Substitutions in a minibinder against a Cysteiniphilum DUF2384 protein

The only tryptophan in the target sequence, from a DUF2384 domain-containing protein of Cysteiniphilum, lies in a site formed by helices and an adjoining loop. A 69-residue helical minibinder is modelled against this site. All structures and binding effects here are computational estimates that experiments have yet to confirm.

Target: MQLVDNLLGRANFKNKHIHAESDLYEEINQGIKSAAILRFAKSSGLTEEIVSSLIPINRKTYLRRKEMGMLDAKESDRLILIAKVYAHALEVFGTKEKVNNWLTTKNLALGERTPLELLKNSLGCQIIDNLLYRISYGIYS

Starting binder: SRRARLRELIRQAYEAAERMPPSAEKDEVQQRALLIEVGINADAFDDALVDEAIRTLEGIVARVRAQQS

Structure prediction before any mutation:
């Protein structure tokens, strides 16, 4: 949980202390600040264009909101889910460089899709998270 | 290149594993191919590790294919 609020920027959450999954659930329903998209791009090293393309927000709405607006519940849910998966990848790969190389390279295990492509919806995020557990098990067992 | 050769071997390992009946051996082949693919895709392998991965997958593919003929 701490790594997720660092990735998205603590100031972009309404509650000052994110300690548990239930805290994130409440933040999703309220919506987090749109600036979390830019903060995640900075934290991860992925481009703002890449990050915003993973969120169900159209370009016109994003540009209007991006400095002072709020994400709605669906947008916040996706961004927080992506941040959780990214945090898990950091635990597995150890560095942002390795994570980003993996995220952007076609993978035969994913039907020649990039892991990044799968992050565009909740099922894809779960597929990637499950893959990260399999990778961890193979490395550490 | 070596890396192109390795990616072809990864494909062959997945294809050979797909034809195997459910077993611990099938799971091990799939897991080995997965870990090697992850390593090359994360750009985590130097040339020596790529060469070792090539030798490993060549052995696995040859053994599995021999069992299937």
């Amino acid at each position: 949980m701490q790594l997720v609020d660092n990735l998205l920027g603590r100031a972009n959450f309404k509650n000052k202390h994110i300690h548990a999954e239930s805290d994130l659930y409440e933040e999703i329903n309220q919506g987090i600040k749109s600036a979390a998209i830019l903060r995640f791009a900075k934290s991860s090293g992925l481009t703002e264009e890449i990050v915003s393309s993973l969120i169900p927000i159209n370009r016109k709405t994003y540009l209007r909101r991006k400095e002072m607006g709020m994400l709605d519940a669906k947008e916040s849910d996706r961004l927080i889910l992506i941040a959780k998966v990214y945090a898990h990848a950091l635990e597995v790969f150890g560095t942002k460089e390795k994570v980003n190389n993996w995220l952007t390279t076609k993978n035969l295990a994913l039907g020649e899709r990039t892991p990044l492509e799968l992050l565009k919806n909740s099922l894809g995020c779960q597929i990637i998270d499950n893959l990260l557990y399999r990778i961890s098990y193979g490395i550490y067992s | 290149s070596r890396r192109a050769r390795l990616r072809e071997l990864i494909r062959q390992a997945y294809e050979a594993a797909e034809r195997m009946p459910p077993s611990a051996e099938k799971d091990e082949v799939q897991q080995r191919a997965l870990l090697i693919e992850v390593g090359i895709n994360a750009d985590a392998f130097d040339d020596a590790l790529v060469d070792e991965a090539i030798r490993t997958l060549e052995g696995i593919v040859a053994r599995v294919r021999a069992q299937q003929s």

The binder's second helix runs across the target's Phe93, Ile135 and the Thr105–Ala109 loop, while its first helix meets target Leu108. Each step makes substitutions in the incumbent, the best binder so far, and is judged against it.

Step 1 is I10F, in the first helix, where Ile10 rests against target Leu108. The variant is a much poorer predicted binder, with no reliable placement on the target. A rigid aromatic ring may not fit where the branched aliphatic chain does.

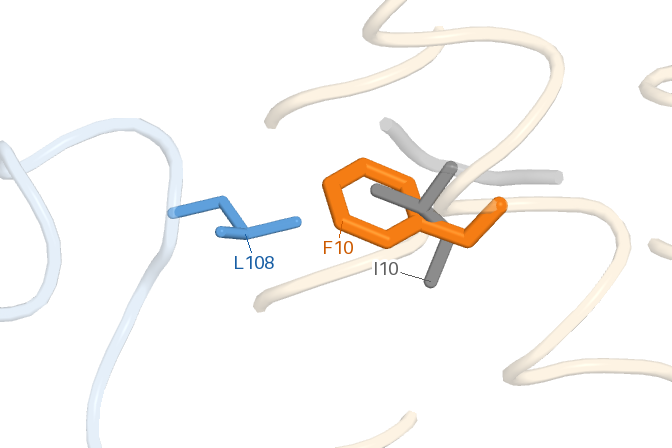
I10F beside target Leu108, with the old side chain gray, the new one orange and the target blue. Here and below, any dashes link polar atoms that lie close in one sampled model; the description keeps to bonds found in a majority of the models.

Step 2 combines R7S/Q31K/A42L. Arg7 grazes target Thr105 and Leu108, Gln31 hydrogen-bonds to the backbone of target Arg134, and Ala42 lies against target Phe93 and Lys98, its backbone bonded to Asn101. The set is predicted to be severely damaging and yields no dependable complex. Crowding by leucine is plausible, though the three effects cannot be separated.

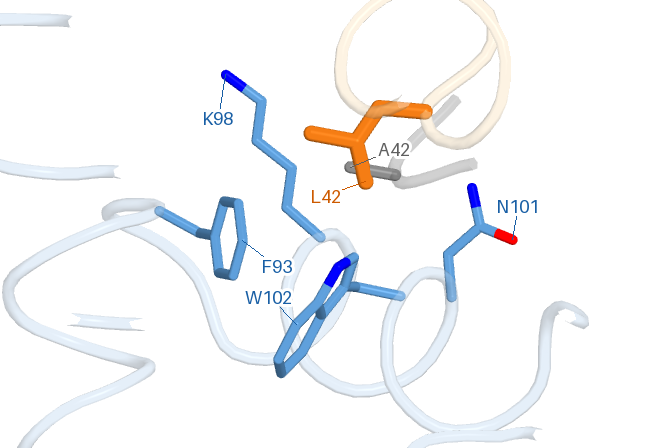
A42L with target Phe93, Lys98, Asn101 and Trp102.

Step 3, A42H, changes only that alanine, which ends the second helix against target Phe93 and Lys98. By the model, the variant is far less likely to bind. Its position is unresolved, but the result suggests too little room for a ring.

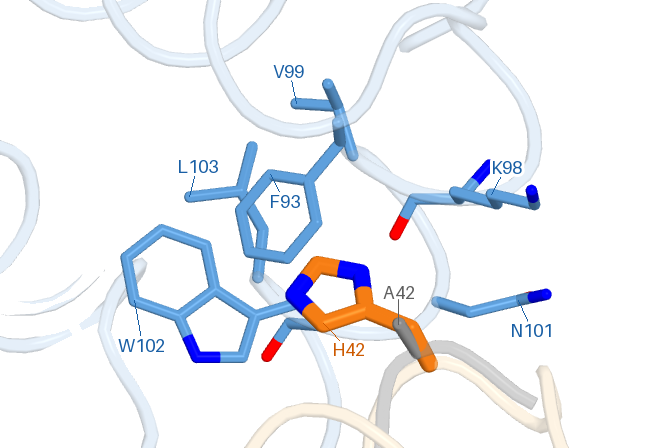
A42H overlaid on the incumbent's pose, near target Phe93, Lys98, Asn101 and Trp102.

Step 4 makes Y14R/V38Q/D43G. Tyr14 contacts target Leu108, Val38 contacts target Phe93 and Ile135, and the loop residue Asp43 contacts target Asn101. The combination is computed to be unfavorable, and no convincing pose emerges. Polar groups at two hydrophobic contacts could be responsible, although neither is isolated.

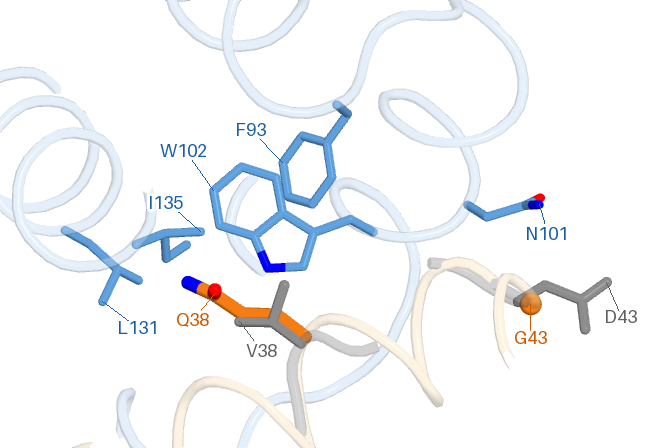
V38Q/D43G overlaid on the incumbent's pose, near target Phe93, Asn101 and Ile135.

Step 5 is E37F. Glu37, in the second helix, lies along target Asn107 and Leu108 and hydrogen-bonds to the backbone of Leu108 and Ala109. The variant is predicted to bind far more weakly and has no trustworthy pose. Phenylalanine cannot accept those hydrogen bonds, which probably anchor the target loop.

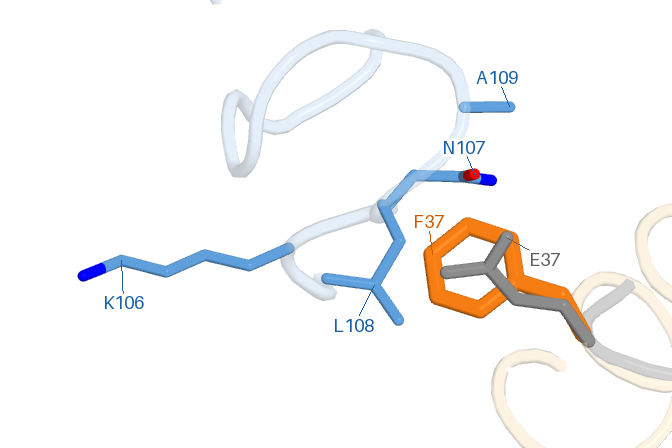
E37F overlaid on the incumbent's pose, beside target Lys106 through Ala109.

Step 6 tests D43G alone, replacing the aspartate that leans on target Asn101. The result is a better predicted binder and becomes the incumbent. Gly43 only brushes Asn101, so added contact is not the explanation; glycine may ease the turn out of the helix. The loss in step 4 thus seems to come from its other substitutions.

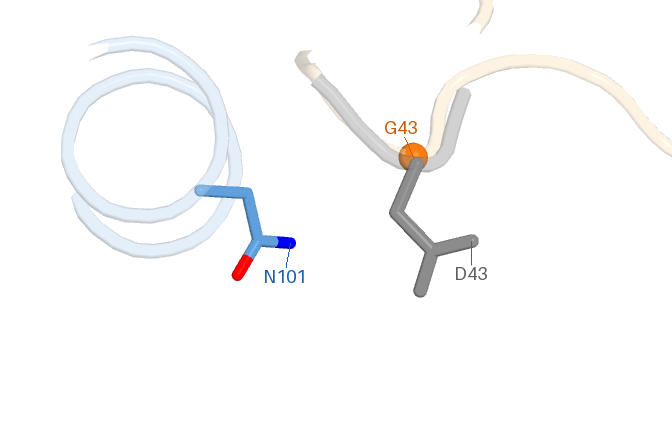
D43G next to target Asn101.

Step 7, L35Q, alters a second-helix leucine that covers target Ile135 and Gly138. It is predicted to be highly damaging, leaving the binder without a settled position. An amide is probably a poor partner for this nonpolar patch.

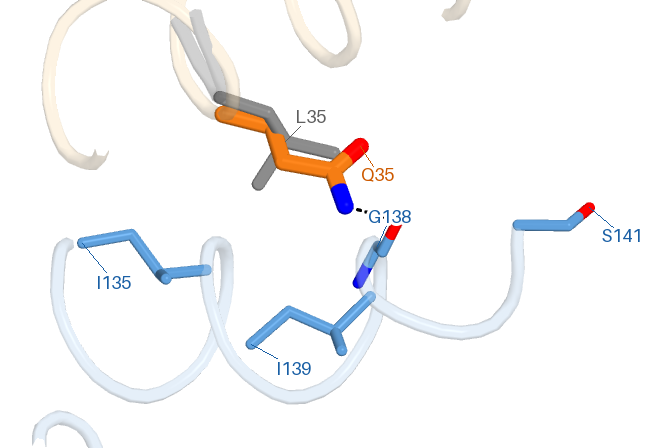
L35Q with target Ile135, Gly138, Ile139 and Ser141.

Step 8 joins Q31W/L35F/N41Q. Gln31 bonds to the backbone of target Arg134, Leu35 covers target Ile135 and Gly138, and Asn41 touches target Thr105 while bonding to the backbone of Lys106. This variant is much less likely to bind, by the model, and cannot be placed reliably. All three side chains grow, so crowding is possible at any of them.

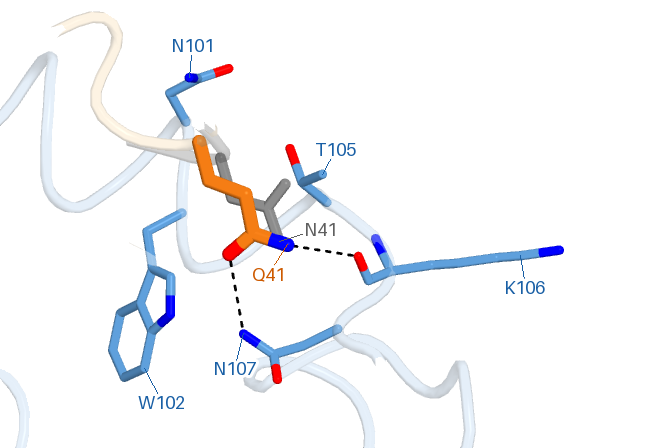
N41Q with target Asn101, Trp102 and Thr105 through Asn107.

Step 9, L35S, puts a small hydroxyl side chain in place of the leucine over target Ile135 and Gly138. The change is computed to be strongly unfavorable, with no credible complex. As with glutamine, lost hydrophobic cover is the likely cause.

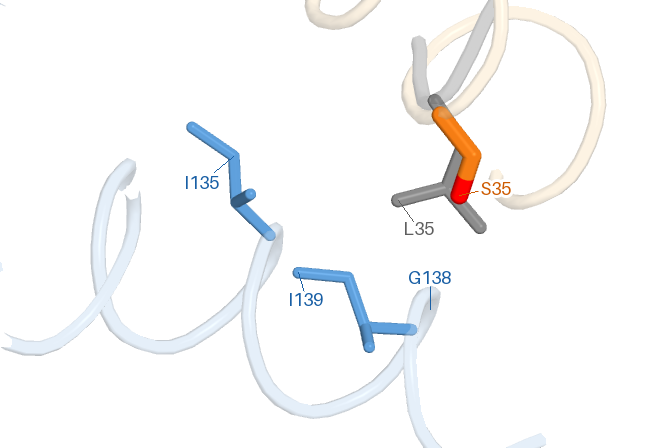
L35S facing target Ile135, Gly138 and Ile139.

Step 10 is N41D, at the asparagine that hydrogen-bonds to the backbone of target Lys106. A far poorer predicted binder results, and its pose is uncertain. Aspartate keeps the shape but adds charge and cannot donate a side-chain hydrogen bond, suggesting that the amide itself matters.

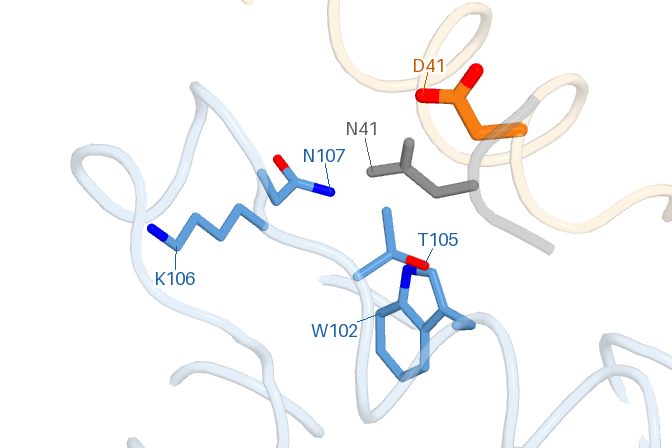
N41D with target Trp102, Thr105, Lys106 and Asn107.

Step 11, Y14L, replaces the first-helix tyrosine lying on target Leu108 and Ala109. The model predicts much weaker binding. Leu14 still touches both residues, so the contacts do not explain the loss; the broad ring may cover the loop better.

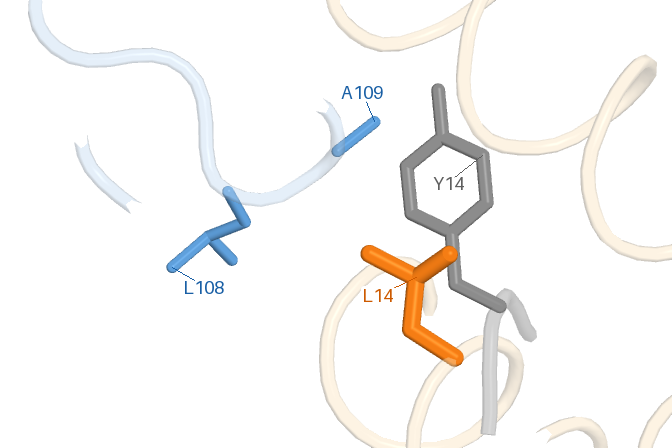
Y14L against target Leu108 and Ala109.

Step 12, V38G, removes the second-helix side chain that meets target Phe93 and Ile135. The variant is predicted to bind far more tightly and takes over as incumbent. Gly38 makes only glancing contact with target Phe93 and Trp102. Binder Asn41 gains a backbone-to-backbone hydrogen bond with Trp102, Ala44 gains contact with target Lys98, Leu35 trades target Ile135 for Ile139, and Leu34 leaves target Leu131. Removing bulk may let the helix settle closer.

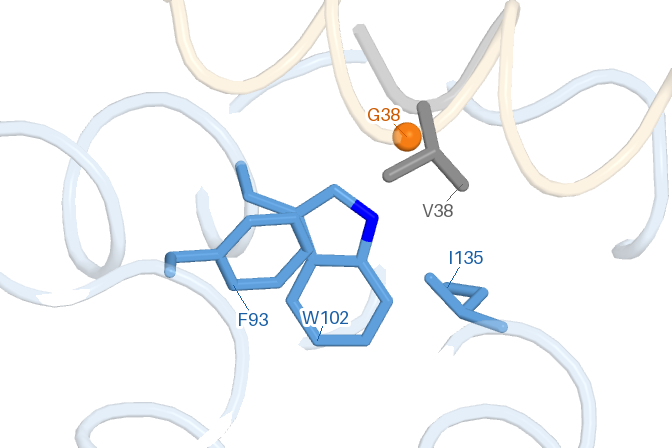
V38G with target Phe93, Trp102 and Ile135.

Step 13 introduces R11I/A42E/G43S. In the incumbent, Arg11 grazes target Leu108, Ala42 meets target Phe93, Lys98 and Asn101, and Gly43 brushes Asn101. Together they are predicted to be very damaging, and no reliable pose is found. Glutamate would fit the pattern of crowding at position 42, but its share is unknown.

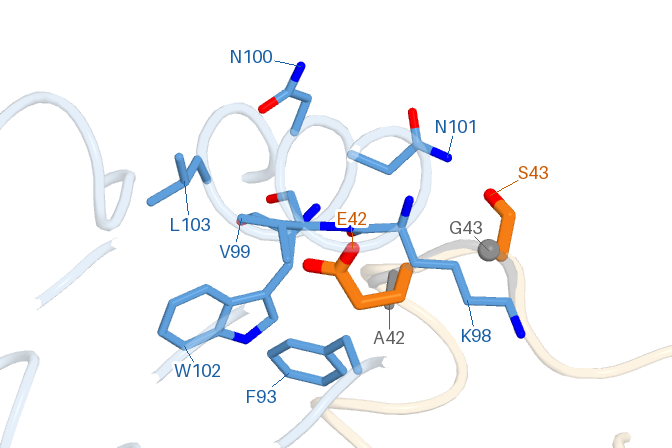
A42E/G43S overlaid on the incumbent's pose, near target Phe93 and Lys98 through Leu103.

Step 14 is G38P, at the glycine lightly touching target Phe93 and Trp102. Proline is computed to be very unfavorable. It contacts target Phe93 and Ile135, and binder Leu34 and Leu35 regain target Leu131 and Ile135, respectively. Leu35 loses target Ile139, and binder Arg7 loses target Leu108 and a salt bridge to Glu112. Lacking a backbone NH, proline probably strains the middle of the helix.

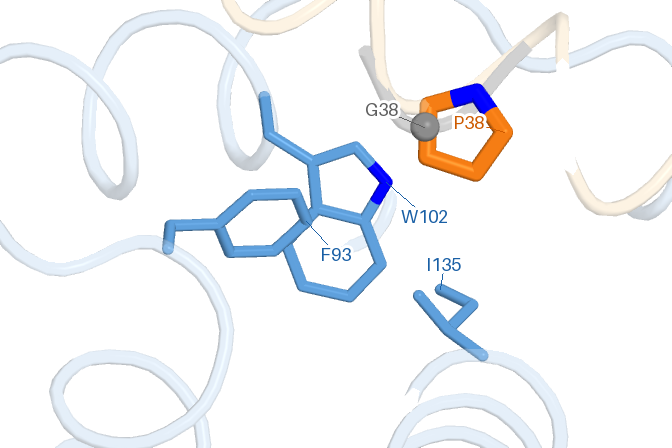
G38P with target Phe93, Trp102 and Ile135.

Step 15 groups Q31A/A44S/G59V. Gln31 now rests on target Tyr137, the loop residue Ala44 touches target Lys98, and Gly59, in the third helix, has no consistent target contact. The variant is a much poorer predicted binder with no dependable pose. Either lost contact at position 31 or disturbed binder packing at 59 could contribute.

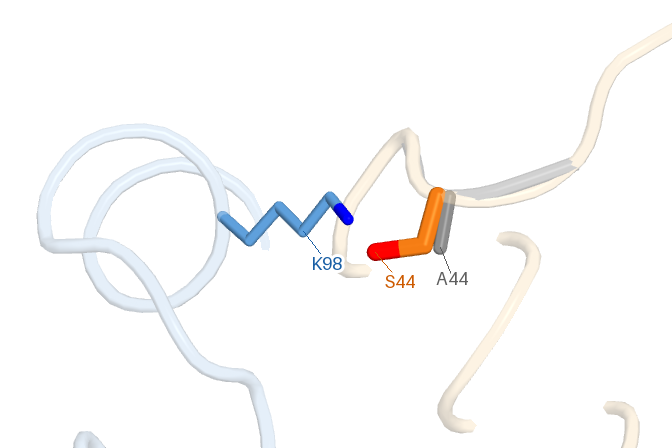
A44S overlaid on the incumbent's pose, beside target Lys98.

Step 16, E37N, exchanges the glutamate that bonds to the backbone of target Leu108 and Ala109. Binding is predicted to weaken sharply, and placement is uncertain. Asparagine is polar but shorter and neutral, so, taken with E37F, the loop seems to need a carboxylate with glutamate's reach.

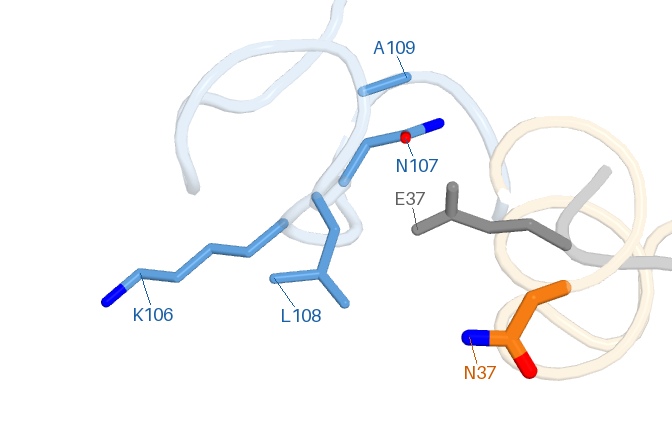
E37N with target Lys106, Asn107, Leu108 and Ala109.

Step 17 is N41Y. Asn41 now contacts target Trp102 and Thr105 and hydrogen-bonds to the backbones of Trp102 and Lys106. By the model, the variant is far less likely to bind, and it finds no convincing position. Tyrosine is probably too large and, like aspartate, lacks the amide.

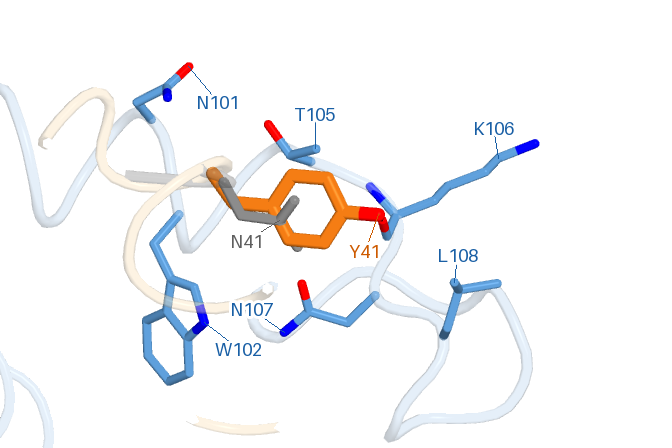
N41Y with target Asn101, Trp102 and Thr105 through Leu108.

Step 18 makes G38A/A44S/A53N. Gly38 skims target Phe93 and Trp102, Ala44 touches target Lys98, and Ala53, in the third helix, has no lasting target contact. The set is predicted to be advantageous and is kept. Ala38 contacts target Phe93 and Ile135, Ser44 only grazes Lys98, and Asn53 stays off the interface. Binder Leu34 gains target Leu131 and Ile135, while Arg7 loses target Leu108 and Glu112. Alanine may add packing and helix stability with little bulk, though no substitution can be credited alone. Since step 14 shows similar contact shifts, these do not by themselves explain either outcome.

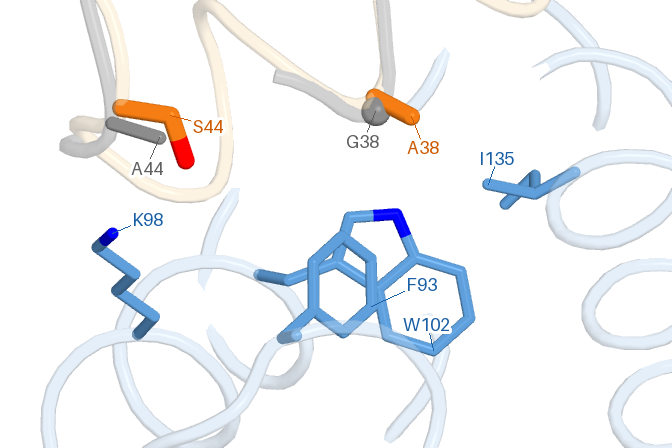
G38A/A44S with target Phe93, Lys98, Trp102 and Ile135.

The best design overall carries V38A/D43G/A44S/A53N. It is a far better predicted binder than the start, and its interface is modelled with confidence.

Final binder: SRRARLRELIRQAYEAAERMPPSAEKDEVQQRALLIEAGINAGSFDDALVDENIRTLEGIVARVRAQQS

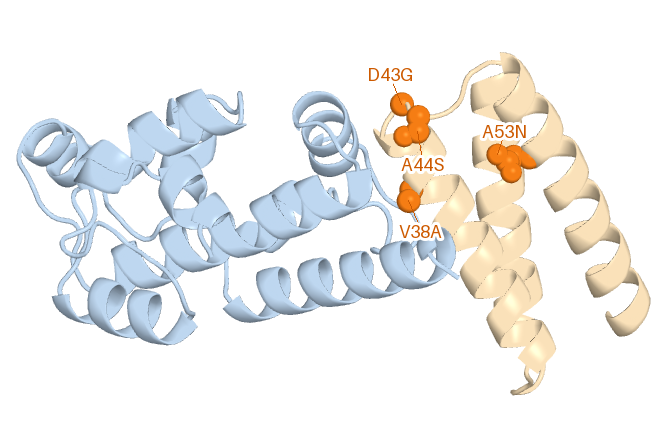
The final complex, with the target pale blue, the binder pale orange and side chains that differ from the start as orange spheres.

For this target, the predictions favor a second helix with small residues facing target Phe93: alanine or glycine at binder position 38, and alanine at 42, followed by glycine at 43. They favor Glu37 and Asn41 as hydrogen-bonding partners for the backbone of the target loop. Hydrophobic cover comes from binder Leu35 over target Ile135 and Gly138, and from Ile10 and Tyr14 around target Leu108. Binder Leu34 and Gln31 complete the interface near target Arg134, though neither is tested alone.

The predictions disfavor proline at 38, larger side chains at 42, polar residues at 35, phenylalanine at 10 and leucine at 14. At 37 and 41, even closely related polar replacements are computed to cost a great deal of binding.